The nanobody covered a helical surface of the sensor protein TorS from Oceanospirillales, where a hydrophobic patch lay between acidic side chains and a polar, partly basic stretch.

Target sequence: MEPVDFSVLDEFKELMGDEGEDEVRDLVALYLEDGPVQLEAMRSSLSSGDVETLKRAAHSFKSSCGNIGAIRLQGTCSELEQKAASGELGADCQTLITQAESSFAEVKAALGSYLAS

Starting nanobody sequence: EVQLVESGGGLVQAGDSLRLSCTASGRISGNGLMAWFRQAPGKEREFVSVIGRLSGRTDYADSVRGRFSISADSAKNTVYLQMNSLKPEDTAVYYCAVGLFYDEDGPLDEGYYHHWGQGTQVTVSS

Residues were numbered sequentially along each chain, without an antibody numbering scheme. In the starting design, the binder's CDR1 loop met target F12, E23, D26 and N67. Its CDR3 loop lay across target L27, L30, Y31 and D34 and along the helix carrying R56, H59, S60, S63, S64 and N67. All structures and binding outcomes were computational predictions, and none was measured. Each variant was made from the best design up to that point, called the parent, and compared with it.

## Variant 1: Y112→N

The replacement Y112→N in CDR3 reduced predicted binding. In the parent, the tyrosine rested against target R56, H59 and S60, whereas the variant could not be placed reliably on the target. Asparagine is shorter and has no ring, so it probably could not cover the same stretch of helix. The starting design remained the parent.

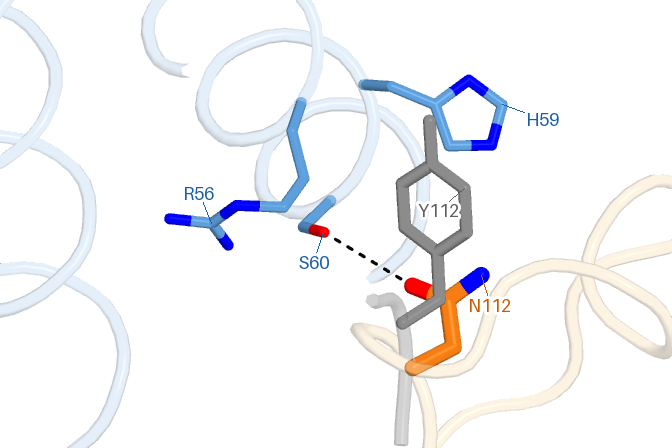
Binder Y112→N is shown beside target R56, H59 and S60, with the old side chain in gray, the new one in orange and target residues in blue. Dashes in these pictures mark polar contacts in a single prediction; the discussion ignores those that don't recur across predictions.

## Variant 2: R27→Q + Y112→F

The predicted effect of R27→Q + Y112→F was negative. Binder R27 had formed salt bridges with target E23 and D26, which neutral glutamine could not reproduce. Phenylalanine kept the ring at position 112 but lacked the hydroxyl. Either loss could have mattered, and the modelled complex was too uncertain to distinguish them. Neither replacement was kept.

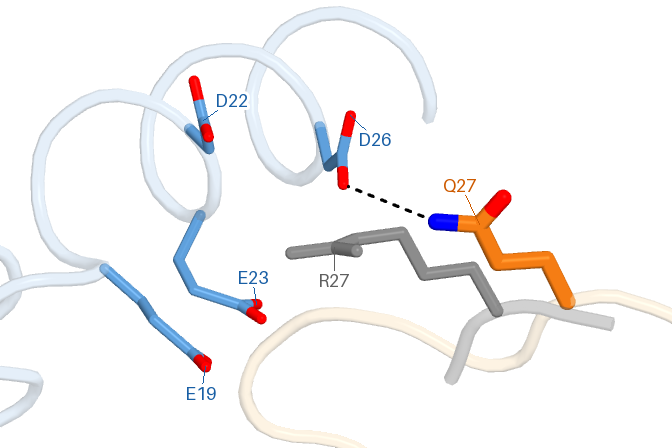
Binder R27→Q is shown with target E19, D22, E23 and D26.

## Variant 3: N31→L + Y112→R

With N31→L + Y112→R, predicted binding was greatly reduced. Binder N31 had touched target F12 and hydrogen-bonded to N67, a bond unavailable to a leucine side chain. Arginine at 112 would have brought positive charge near target R56, possibly replacing aromatic contact with repulsion. No dependable binding geometry emerged, and the pair was discarded.

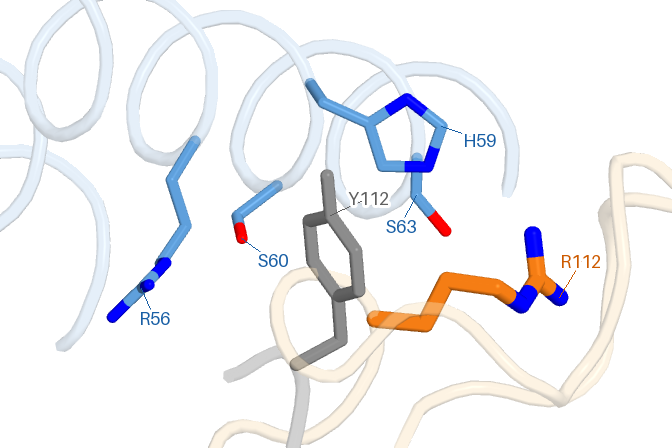
Binder Y112→R appears beside target R56, H59, S60 and S63.

## Variant 4: F101→I + G106→D

Combining F101→I + G106→D had a strongly negative predicted effect. Binder F101 had nestled among target L27, L30, Y31, D34, S64 and N67, bridging two helices. Isoleucine is also hydrophobic, but its smaller, branched shape may have filled that space poorly. Binder G106 had only grazed target H59, although replacing a glycine can strain a loop. The variant's placement was uncertain, and the parent stood.

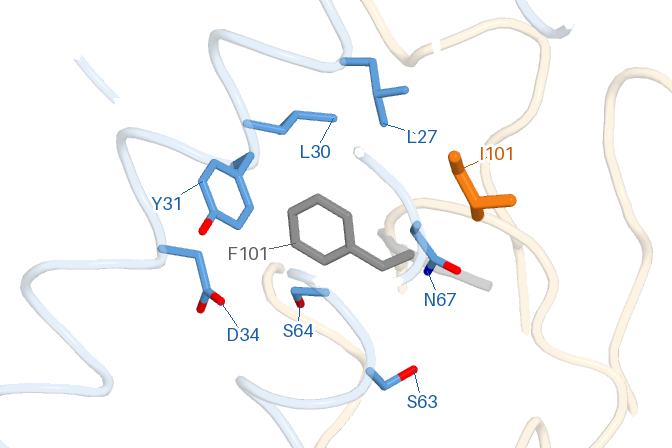
Binder F101→I is drawn among target L27, L30, Y31, D34, S64 and N67.

## Variant 5: N31→F + D103→Y

Predicted binding was sharply reduced by N31→F + D103→Y. Binder D103 had hydrogen-bonded to target H59 while lying against H59 and S63, and binder N31 had bonded to target N67. Both replacements put bulky rings where compact polar groups had been, so crowding or lost hydrogen bonds were plausible causes. The variant yielded no trustworthy complex and was dropped.

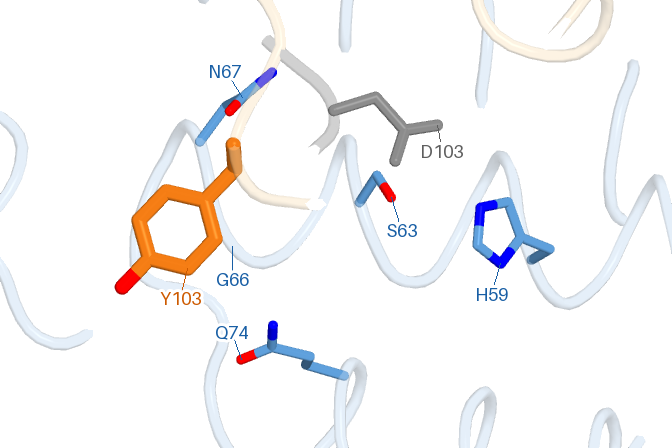
Binder D103→Y is shown near target H59, S63, G66, N67 and Q74.

## Variant 6: Y102→A + D103→E

The adjacent replacements Y102→A + D103→E greatly reduced predicted binding. Binder Y102 had made backbone hydrogen bonds to target S63 and N67. Alanine could in principle keep these, but the ring may have supported the loop's shape. Glutamate preserved the charge at 103 while moving it farther out, perhaps beyond a good position for target H59. No reliable model was available to test either idea, and the parent was retained.

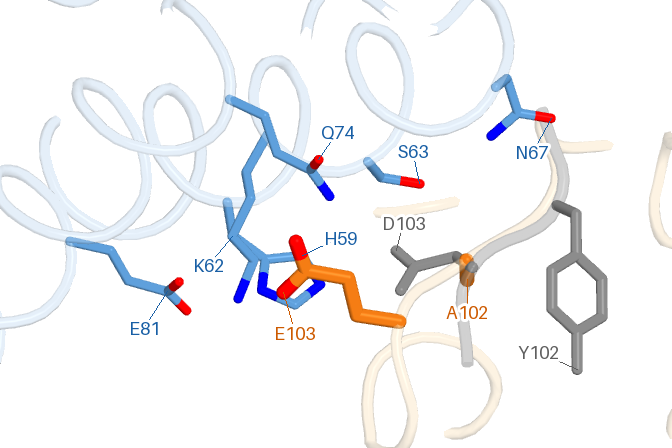
Binder Y102→A + D103→E is overlaid on the parent's pose near target H59, K62, S63 and N67.

## Variant 7: G30→V

The replacement G30→V in CDR1 improved predicted binding. Glycine had offered a backbone hydrogen bond to target E23, whereas valine pressed against target F12, M16 and E23. Its small hydrophobic side chain probably covered nonpolar surface that glycine had left open. Elsewhere, binder R27 lost its salt bridge to target E23, and binder L100 lost contact with target L30, but the new packing apparently outweighed those losses. This variant became the parent.

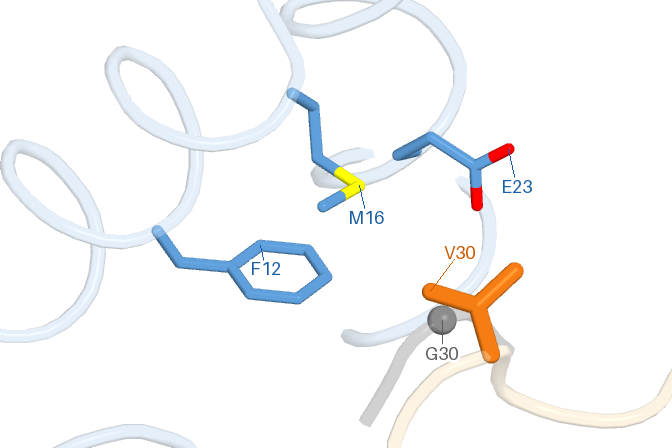
Binder G30→V is shown with target F12, M16 and E23.

## Variant 8: Y102→R + D109→F

For Y102→R + D109→F, the predicted effect was negative. Arginine at 102 kept the backbone hydrogen bond to target N67 but lost the one to S63. Binder D109 had formed a salt bridge with target R56 while sitting near the like charge of target E52, and phenylalanine made no lasting contact there. Any relief of repulsion seemed insufficient to offset the lost polar interactions. The pair was not carried forward.

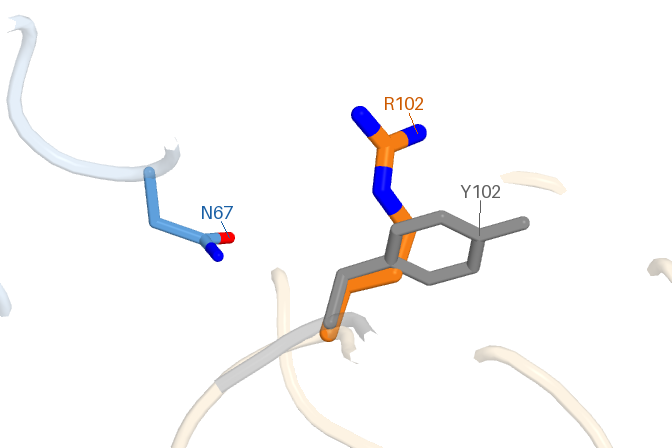
Binder Y102→R appears next to target N67.

## Variant 9: L100→H

Predicted binding was essentially unchanged by L100→H. Leucine had no persistent target contact in this parent, while histidine leaned on target L30, and binder H114 gained a hydrogen bond to target D34. These added contacts brought no clear benefit, possibly because burying polar groups cost about as much as it returned. The parent kept L100.

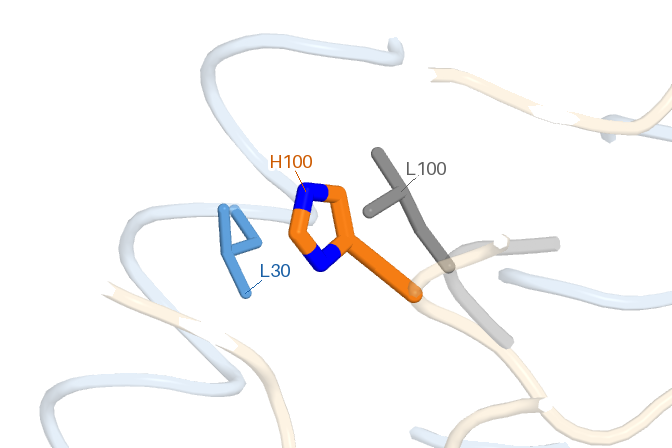
Binder L100→H is drawn beside target L30.

## Variant 10: R27→K + D103→Y

The pair R27→K + D103→Y had a strongly negative predicted effect. Lysine retained the charge with which binder R27 had paired with target D26, though with less reach and different hydrogen-bonding geometry. Tyrosine again displaced the small acid beside target H59 and S63, and the binding mode became uncertain. The resemblance to variant 5 cast suspicion on D103→Y without isolating it. Both replacements were set aside.

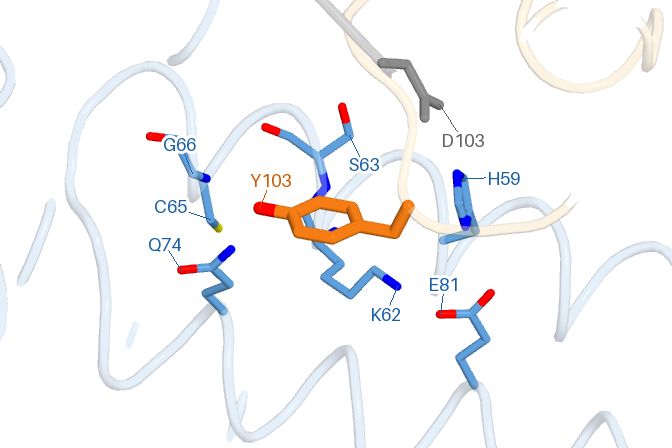
Binder D103→Y is superimposed on the parent's pose near target H59, K62, S63 and G66.

## Variant 11: S29→F + D103→Q

With S29→F + D103→Q, predicted binding was much reduced. Binder S29 had only brushed target L27 and L30, and there may have been no room for a ring despite those hydrophobic neighbours. Glutamine at 103 removed the charge and lengthened the side chain that had bonded to target H59. The complex could not be modelled with confidence, so the cause stayed open and the parent was kept.

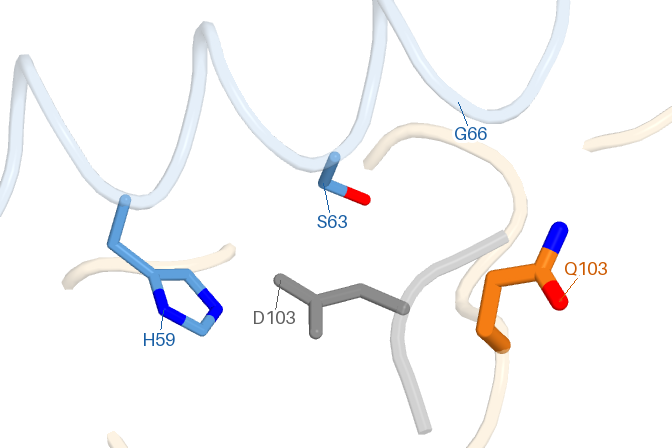
Binder D103→Q is overlaid on the parent's pose with target H59, S63 and G66.

## Variant 12: F101→H

On its own, F101→H greatly reduced predicted binding. Histidine kept a flat ring, but a smaller and more polar one, at the site lined by target L27, L30 and Y31. The variant found no convincing fit and was rejected. This single replacement suggested that the site needed the size and nonpolar face of phenylalanine, a reading also consistent with the isoleucine in variant 4.

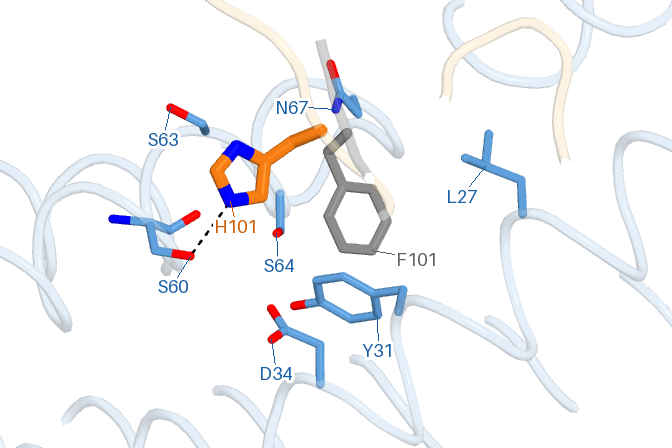
Binder F101→H is shown among target L27, Y31, D34, S64 and N67.

## Variant 13: N31→M + L108→P

The predicted effect of N31→M + L108→P was strongly negative. Methionine could not reproduce the hydrogen bond from binder N31 to target N67, although it might have suited target F12. Binder L108 had no stable contact with the target, but proline restricts the backbone and could have distorted CDR3. The two effects could not be separated, and the variant, whose position on the target was unresolved, was dropped.

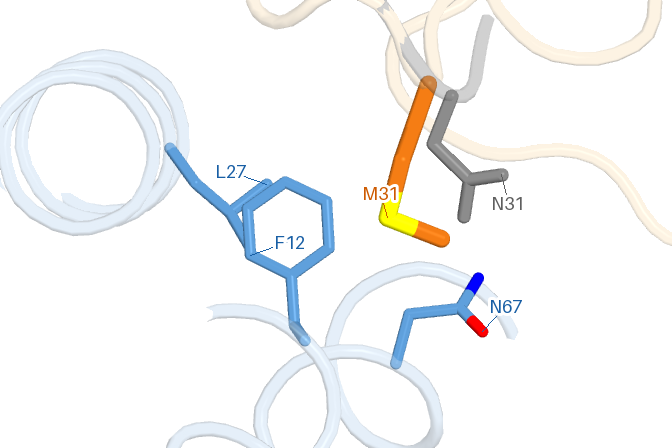
Binder N31→M appears with target F12, L27 and N67.

## Variant 14: N31→K + L100→H

Together, N31→K + L100→H improved predicted binding. Lysine at 31 gave up the asparagine's hydrogen bond to target N67 but kept contact with F12 and extended to L27. Histidine at 100 again rested on target L30. Because L100→H alone had been neutral in the same parent, the gain pointed to lysine, alone or in cooperation with histidine. Its long hydrocarbon stem probably covered the hydrophobic patch while its charged tip stayed in polar surroundings. Both replacements entered the parent, joining V30.

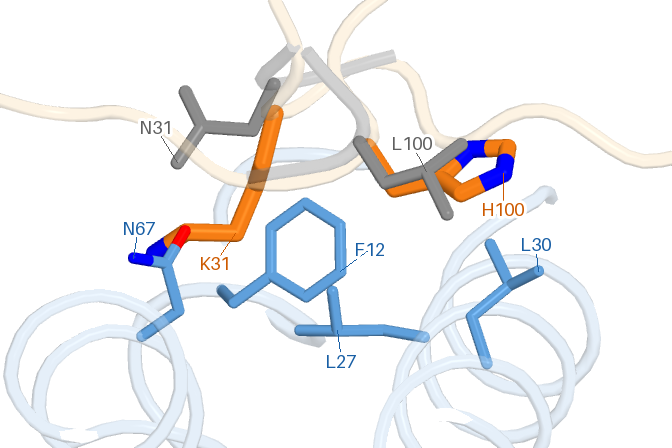
Binder N31→K + L100→H is shown with target F12, L27, L30 and N67.

## Variant 15: G52→A + G99→L

Predicted binding was greatly improved by G52→A + G99→L. Neither binder position, 52 in CDR2 or 99 in CDR3, made sustained contact with the target before or after, so direct contacts did not explain the result. Replacing flexible glycines may have steadied the loops or filled space within the nanobody. Neither replacement could be credited alone, and both passed into the new parent.

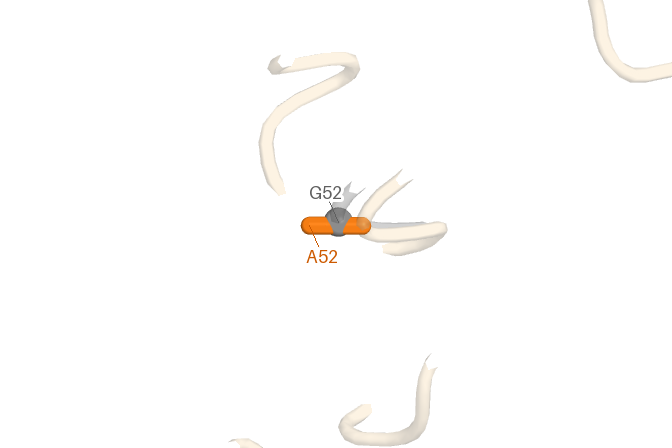
Binder G52→A is shown with no target residue close enough to be drawn.

## Variant 16: F101→I + G111→S

The combination F101→I + G111→S had a strongly negative predicted effect. Binder F101 had still occupied the site between target L27, L30 and Y31 on one helix and S64 and N67 on the other. Binder G111 had only skimmed target R56. Loss of the ring was the likelier cause, given variants 4 and 12, though serine could also have disturbed the loop. No reliable complex resulted, and the parent stood.

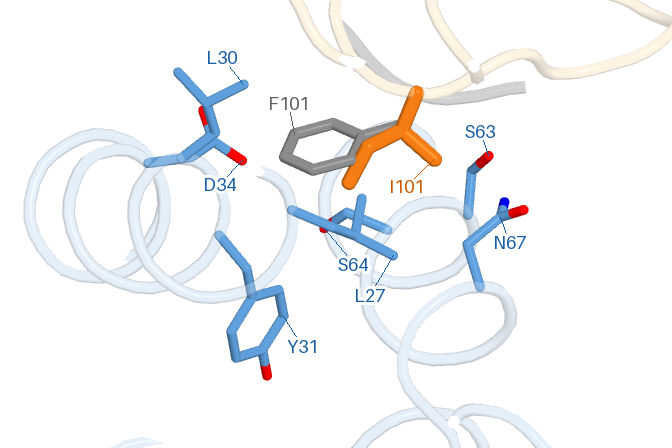
Binder F101→I is drawn with target L27, L30, Y31, D34, S64 and N67.

## Variant 17: R27→H + D109→S

After R27→H + D109→S, predicted binding was sharply reduced. In this parent, binder R27 lay along target D26, A29 and L30 and formed salt bridges with D26 and E33, while binder D109 paired with target R56. Shorter, largely neutral side chains would have removed charge pairing at both ends of the interface, which may explain why the variant had no well-defined placement. Neither replacement was retained.

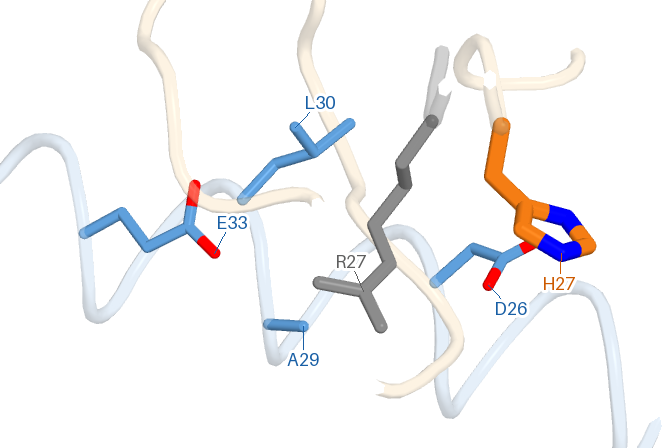
Binder R27→H is superimposed on the parent's pose beside target D26, A29, L30 and E33.

## Variant 18: S29→F + F101→I

For S29→F + F101→I, the predicted effect was strongly negative. Binder S29 had sat at the fringe of target L27 and L30, both of which binder F101 contacted closely. A new ring at 29 evidently did not compensate for removing the one at 101, and may have added crowding. The modelled arrangement was unreliable, and the parent was kept.

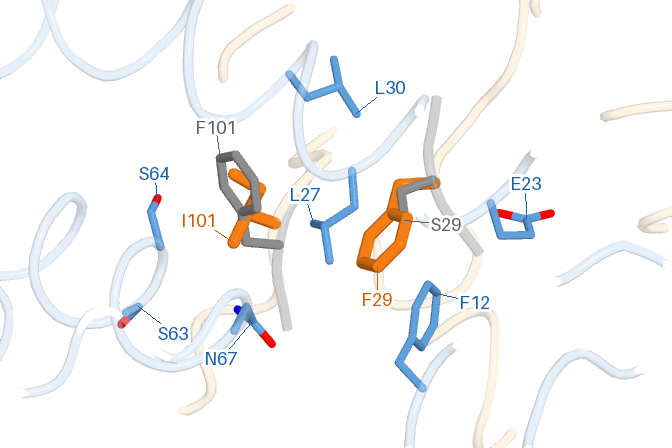
Binder S29→F + F101→I is shown with target F12, E23, L27, L30, S64 and N67.

## The final design and what the target favored

The best design was variant 15, which carried G30→V + N31→K + G52→A + G99→L + L100→H. Its predicted binding was greatly improved over the start, and its interface was modelled with confidence.

Final nanobody sequence: EVQLVESGGGLVQAGDSLRLSCTASGRISVKGLMAWFRQAPGKEREFVSVIARLSGRTDYADSVRGRFSISADSAKNTVYLQMNSLKPEDTAVYYCAVLHFYDEDGPLDEGYYHHWGQGTQVTVSS

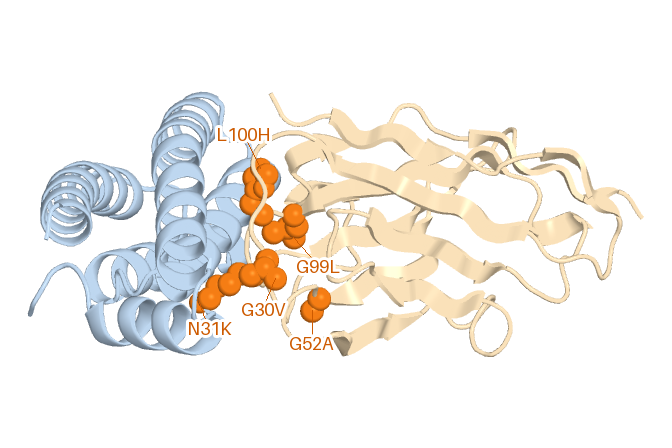
The whole final complex is shown with the target in pale blue, the binder in pale orange and the side chains that differ from the start as orange spheres.

The predictions favored a hydrophobic centre built on phenylalanine at binder position 101, seated between two target helices. Beside it, they favored a small nonpolar side chain at 30, against target F12 and M16, and lysine at 31, which lay along target F12 and L27 and in the final model also hydrogen-bonded to the backbone of N67. Binder L54 and H100 extended the coverage to target L15 and L30, respectively. Away from direct contact, alanine at 52 and leucine at 99 were favored as a pair over glycines.

Around that centre, the favored design matched the target's charges and polar groups. Binder R27 paired with target D26 and E33, and binder D109 with target R56. The binder's short acid D103 bonded to target H59, its Y112 ring covered target R56 and H59, its Y102 backbone bonded to target S63 and N67, and its H114 bonded to target D34.

The clearest things to avoid, on the evidence of single replacements, were a smaller polar ring at 101 and a short polar side chain at 112. Paired replacements, where the cause was less certain, also argued against isoleucine at 101, a bulky ring at 29, anything larger than aspartate at 103, and loss of the charges at 27 and 109.